Design review of a minibinder against a Nudix hydrolase domain-containing protein

The target is a Nudix hydrolase domain-containing protein from the Terrabacteria group, and the sequence used may be a single domain of it.

Target sequence: MPICINQNGDVFDEFLPVSEEEAAQMNLDFPITHALVVARNKDGFLLLHNTWKNHWELPGGILEPGESLRECAIREMAEETNQTSDHVTFRGMMKFRLKDGRIEYGGLFCADIDQERPFVINNEASRIVFWDGQQDIGYIDEIDKELLKYY

Starting binder, 94 residues: DDDDDLEEFVEFMKEKWEKKLERRGYPMVEFAAVPLDDDDDDLLLFFRARRADADDDDDDEVLYVFRATAGRGRGFHYSFFSFSRLPSSLFLSR

The target site includes an acidic patch (Glu64, Glu67, Glu76 and Glu79, with Arg75 nearby), nonpolar surface at Ile62 and Pro65, and a loop bearing Trp52 and Lys53. The binder meets it mainly with its first helix and its third and fourth strands. All structures and binding outcomes here are computed, with none measured in the lab. Each variant changes the template, meaning the best binder so far, and is compared with it.

1. The bottom line on Lys20Leu, Arg24Lys and Tyr26Thr is far poorer predicted binding. In the template, helix residues Lys20 and Arg24 form salt bridges across the target's acidic patch, while loop residue Tyr26 rests on target Pro65. The variant has no reliable placement. Leucine cannot replace lysine's charge, which is a plausible cause, though the other changes may contribute.

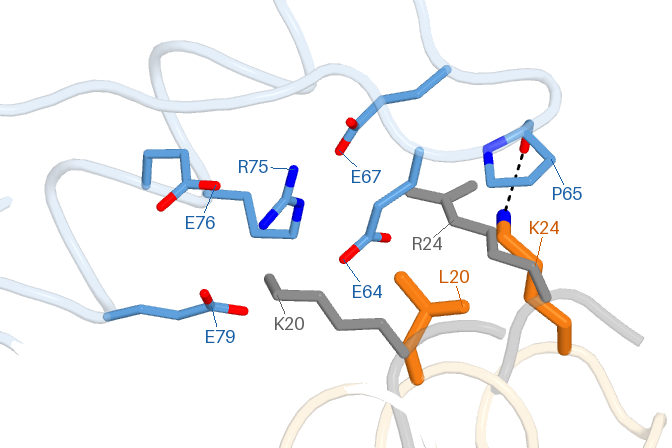
Arg24Lys and Lys20Leu near target Glu64, Pro65, Glu67, Glu76 and Glu79, with old side chains gray, new ones orange and target residues blue. Here and below, any dashes link polar atoms that lie close in one sampled model; the description keeps to bonds found in a majority of the models.

2. What Asp5Ser, Arg24Tyr and Val62Met produce is much weaker predicted binding. Binder Asp5 only grazes target Trp52, but Arg24 pairs with target Glu64 and Glu67, and third-strand Val62 lies against target Pro65. No dependable complex emerges. Tyrosine gives up the charge, and methionine may crowd the proline.

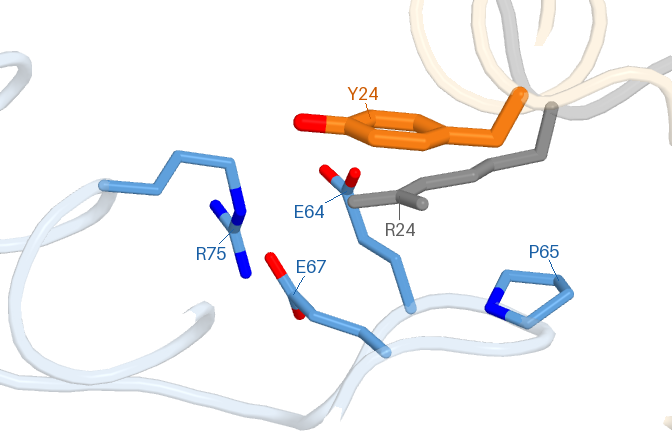
Arg24Tyr beside target Glu64, Pro65, Glu67 and Arg75.

3. With Lys20Leu, Tyr26Phe and Tyr78Asp in place, the binder is predicted to underperform the template by a wide margin. Its position becomes uncertain. Phenylalanine preserves the ring that meets target Pro65, so suspicion falls more on the lost charge at binder position 20, or on aspartate replacing the fourth-strand ring that lies against target Lys53.

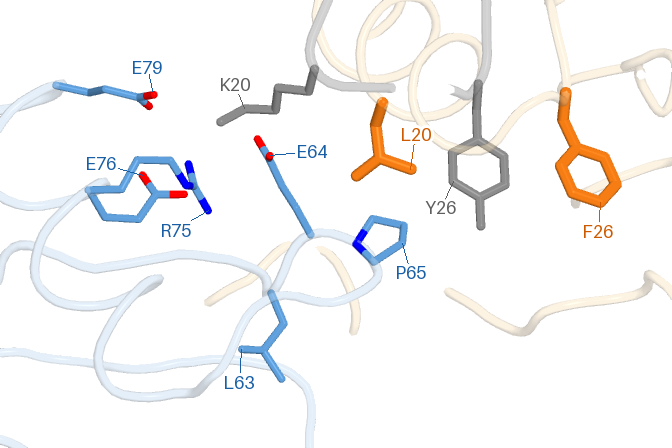
Lys20Leu and Tyr26Phe near target Glu64, Pro65, Glu76 and Glu79.

4. Upon Glu8Asp, Phe12Leu and Phe66His, the complex is predicted to form far less readily. Helix residues Glu8 and Phe12 both lie against target Trp52, with Phe12 also reaching target Asn123. Third-strand Phe66 only brushes target Ile62. The variant has no trustworthy docked structure, perhaps because smaller side chains cover the tryptophan poorly.

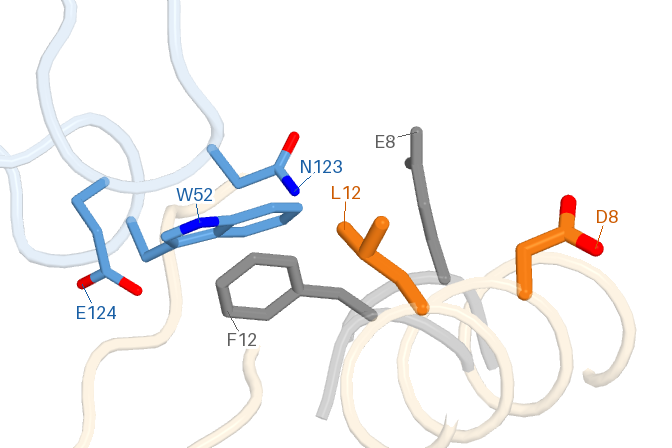
Phe12Leu and Glu8Asp by target Trp52, Asn123 and Glu124.

5. For Leu21Asn, Arg24His and Phe66Met, the bottom line is much poorer predicted binding. The template's Leu21 and Arg24 both contact target Pro65 from the helix, while its Phe66 lies at the fringe of target Ile62. The variant cannot be placed with confidence. Polar asparagine probably suits the proline less well, and short, mostly neutral histidine is unlikely to sustain arginine's salt bridges.

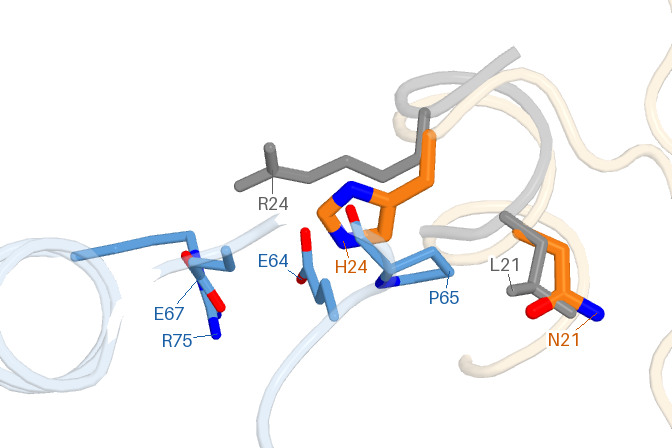
Arg24His and Leu21Asn, laid onto the template's pose, near target Glu64, Pro65, Glu67 and Arg75.

6. Glu8Ala, Ala49Gly and Phe80Leu together produce tighter predicted binding. Ala8 still touches target Trp52, and second-strand position 49 has no lasting target contact. In the fourth strand, Leu80 keeps phenylalanine's packing against target Thr33 and Ile62 and its backbone hydrogen bond to target Arg102. Binder Phe66 now packs against target Ile62 and binder His77 hydrogen-bonds to target Asn8, although binder Leu21 leaves target Pro65. The smaller leucine may let the strands settle closer, but no change is isolated. This variant becomes the template.

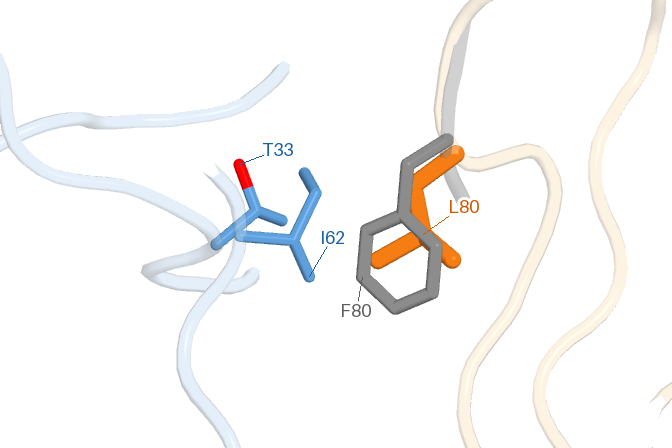
Phe80Leu against target Thr33 and Ile62.

7. Carrying Phe12Lys, Glu15Trp and Lys16Arg, the binder is expected to fall far short of the template. Along the template's helix, Phe12 contacts target Trp52, Asn123 and Glu124, Glu15 skims target Asn123, and Lys16 pairs with target Glu124. The variant's placement is unresolved. Arginine preserves the charge, so losing the ring at position 12 or adding bulk at 15 seems more likely to be responsible.

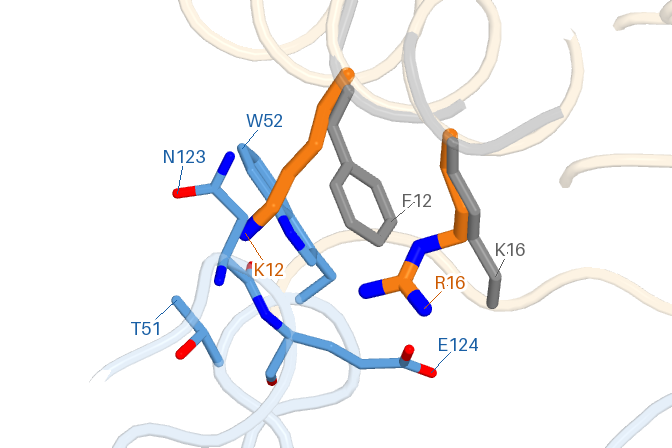
Phe12Lys and Lys16Arg, overlaid on the template's pose, near target Trp52, Asn123 and Glu124.

8. After Phe9Asn, Arg24Leu and Leu80Phe, the modelled complex forms much less readily. No reliable arrangement is found. The changes remove a helix ring from target Trp52 and an arginine that, in this template, lies along target Glu64, Pro65 and Glu67 and hydrogen-bonds to the proline's backbone. Phe80 is compatible with docking in the starting design, so the helix changes are the stronger suspects.

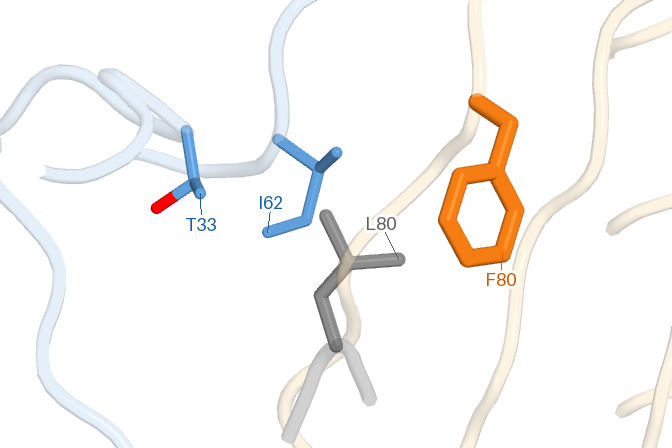
Leu80Phe, superimposed on the template's pose, beside target Thr33 and Ile62.

9. Phe12Glu, Tyr64Arg and Tyr78Phe come down to far poorer predicted binding. In the template, third-strand Tyr64 covers target Ile62 and Pro65 and hydrogen-bonds to the backbone of target Leu63, while Tyr78 meets target Lys53. The variant has no credible docked position. Arginine may fit the nonpolar surface badly, and glutamate at binder position 12 would replace a ring with negative charge near target Glu124.

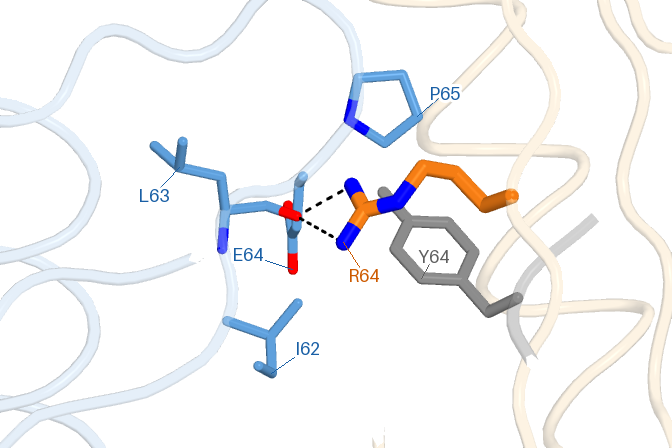
Tyr64Arg beside target Ile62, Leu63, Glu64 and Pro65.

10. What Ala8Glu, Lys20His and Tyr26Trp yield is much weaker predicted binding. Binder Glu8 and Trp26 keep the contacts with target Trp52 and Pro65, respectively. His20 touches and hydrogen-bonds to target Glu64, but lysine's salt bridges to target Glu64, Glu76 and Glu79 disappear. Binder Leu21 regains target Pro65, and binder Arg24 bonds to the backbone of target Gly66. These gains apparently cannot offset the missing charge, though the other substitutions may also cost something.

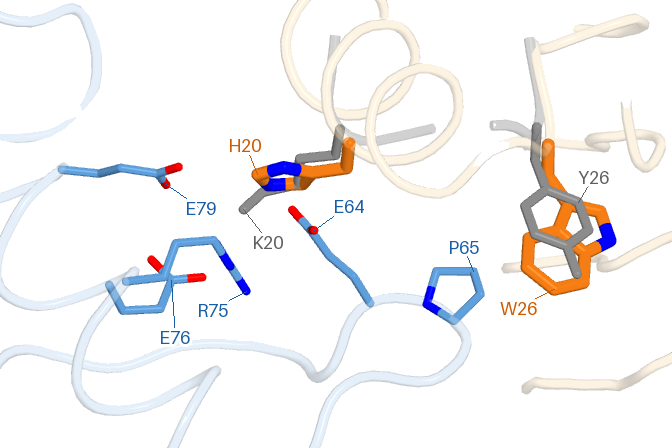
Lys20His and Tyr26Trp near target Glu64, Pro65, Glu76 and Glu79.

11. With Arg24Ala, Tyr26His and Phe81Leu, the binder is predicted to underperform the template. Ala24 still touches target Pro65 but loses the backbone hydrogen bond and the reach to target Glu64 and Glu67. His26 scarcely meets the proline, while fourth-strand Leu81 stays against target Arg102. Salt bridges from binder Lys20 to target Glu79 and from binder Arg67 to target Asp100 also vanish. Thinner coverage around the proline may loosen the wider interface.

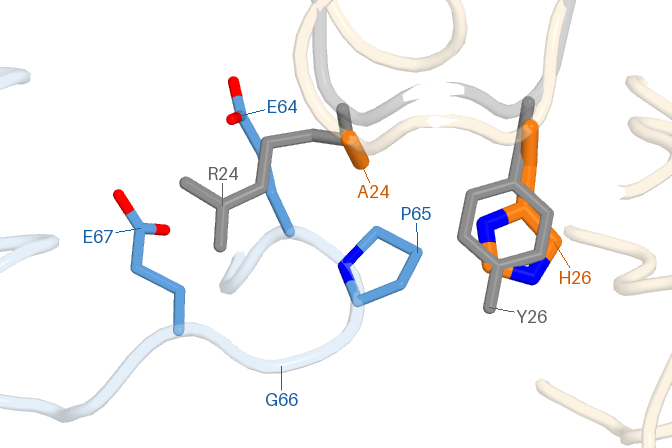
Arg24Ala and Tyr26His along target Glu64, Pro65, Gly66 and Glu67.

12. Upon Lys20Arg, Gly75Thr and Leu92Ala, the complex is predicted to form more readily. Arg20 keeps lysine's salt bridges to target Glu64, Glu76 and Glu79, still near the like charge of target Arg75. Fourth-strand Thr75 packs against target Lys53, which glycine only grazed, and loop position 92 makes no steady contact. Binder Leu21, Arg67 and His77 gain packing against target Pro65, Asp100 and Lys53, respectively, while binder Ala8, Tyr64 and Tyr78 lose it against target Trp52, Ile62 and Lys53. Arginine's broad charged group and threonine's added surface could both help. This variant becomes the template.

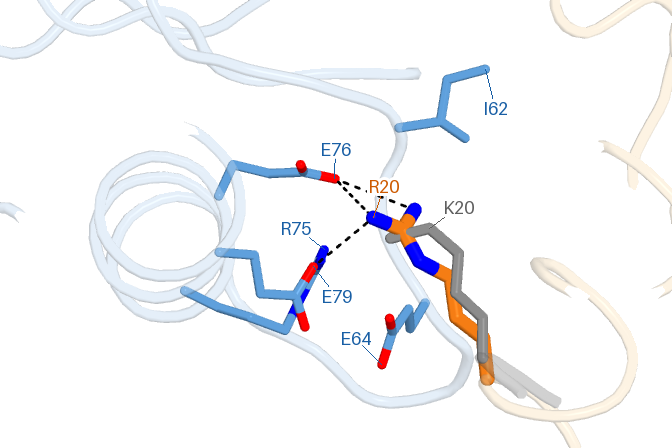
Lys20Arg among target Glu64, Arg75, Glu76 and Glu79.

13. The bottom line on Phe12Leu, Phe76Lys and Ser79Val is far poorer computed binding. The template's Phe12 and fourth-strand Phe76 both pack against target Trp52, Phe76 also makes a backbone hydrogen bond with it, and Ser79 hydrogen-bonds to target Arg102. The variant finds no dependable placement, plausibly because it removes both rings along with the serine hydroxyl.

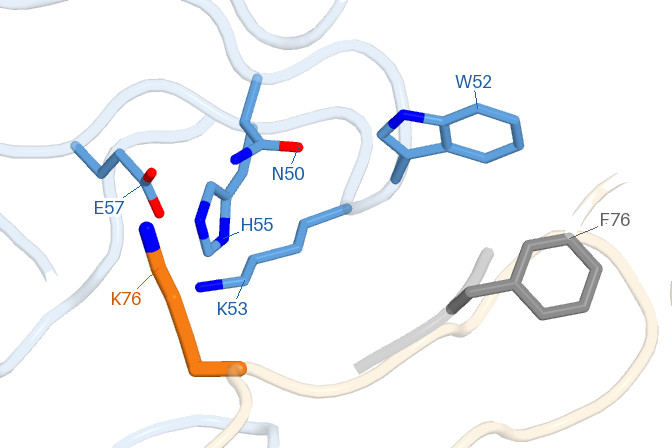
Phe76Lys, laid onto the template's pose, near target Asn50, Trp52 and Lys53.

14. What Asp42Glu, Tyr78Ala and Arg94Asn produce is essentially unaltered predicted binding. Binder positions 42, in the second strand, and 94, at the chain's end, have no sustained target contact before or after. Ala78 gives up the contact that tyrosine makes with target Ile62 in this template, suggesting that the ring is dispensable here. The template stays as it is.

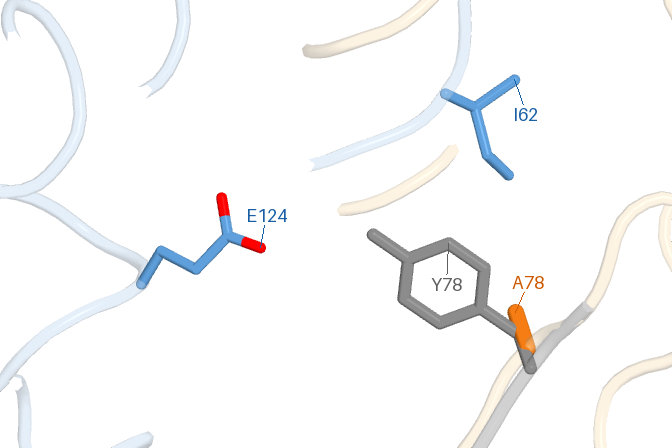
Tyr78Ala near target Ile62 and Glu124.

15. With Arg24Leu, Phe76Trp and Phe81Ala in place, the binder is expected to trail the template badly. Leu24 still touches target Glu64 and Pro65 but loses the salt bridges to target Glu64 and Glu67. Trp76 preserves the packing and backbone bond with target Trp52, while Ala81 hardly reaches target Arg102. Binder Thr75 picks up target Asn54, and binder Tyr78 picks up target Asn50 and Lys53. However, binder Trp17 leaves target Ile62, and binder Leu21 and Tyr26 leave target Pro65. This suggests that the helix loses its seating.

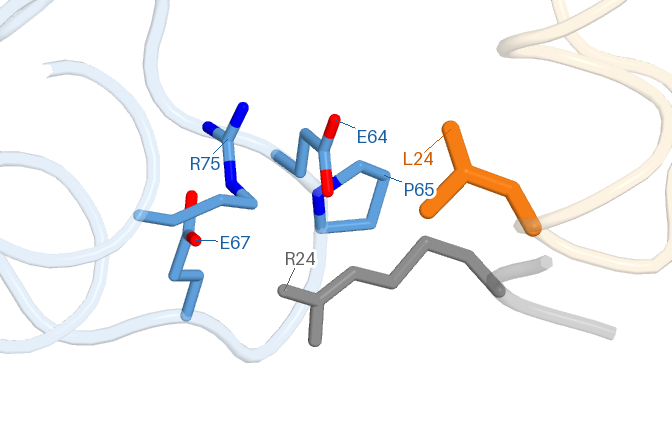
Arg24Leu beside target Glu64, Pro65, Glu67 and Arg75.

The best design is variant 12, carrying Glu8Ala, Lys20Arg, Ala49Gly, Gly75Thr, Phe80Leu and Leu92Ala. It is predicted to bind better than the start, with a confidently modelled interface.

Final binder: DDDDDLEAFVEFMKEKWEKRLERRGYPMVEFAAVPLDDDDDDLLLFFRGRRADADDDDDDEVLYVFRATAGRGRTFHYSLFSFSRLPSSLFASR

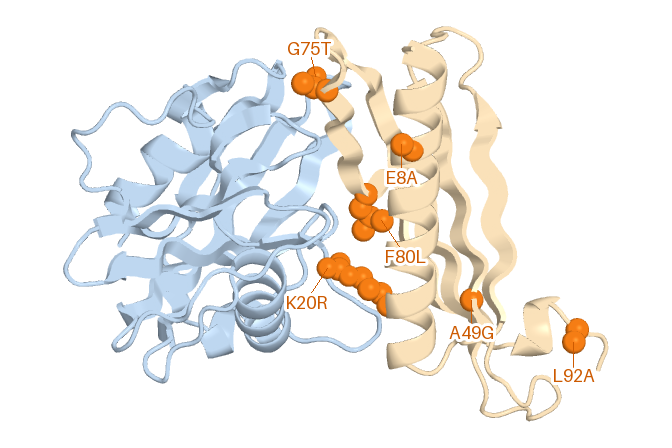
The whole final complex, with the target pale blue, the binder pale orange and side chains that differ from the start as orange spheres.

The predictions favor long, positively charged side chains facing the target's acidic patch, supplied by binder Arg20, Arg23 and Arg24. Binder Lys16 and Arg67 add salt bridges to target Glu124 and Asp100. Around target Trp52, the favored designs keep aromatic rings at binder positions 9, 12 and 76. They cover target Ile62 and Pro65 with the nonpolar surfaces of binder Trp17, Leu21, Tyr26, Val62, Tyr64, Phe66 and Leu80. Binder Ser79, the Leu80 backbone and Phe81 hold target Arg102, while binder Thr75 and His77 meet target Lys53. Binder position 78 appears to tolerate alanine.

The predictions argue against removing the charge at binder position 20 or replacing binder Arg24, Phe12 or Tyr26, since every variant that does so fares worse. Because the changes always come in groups, these preferences for individual positions remain inferences.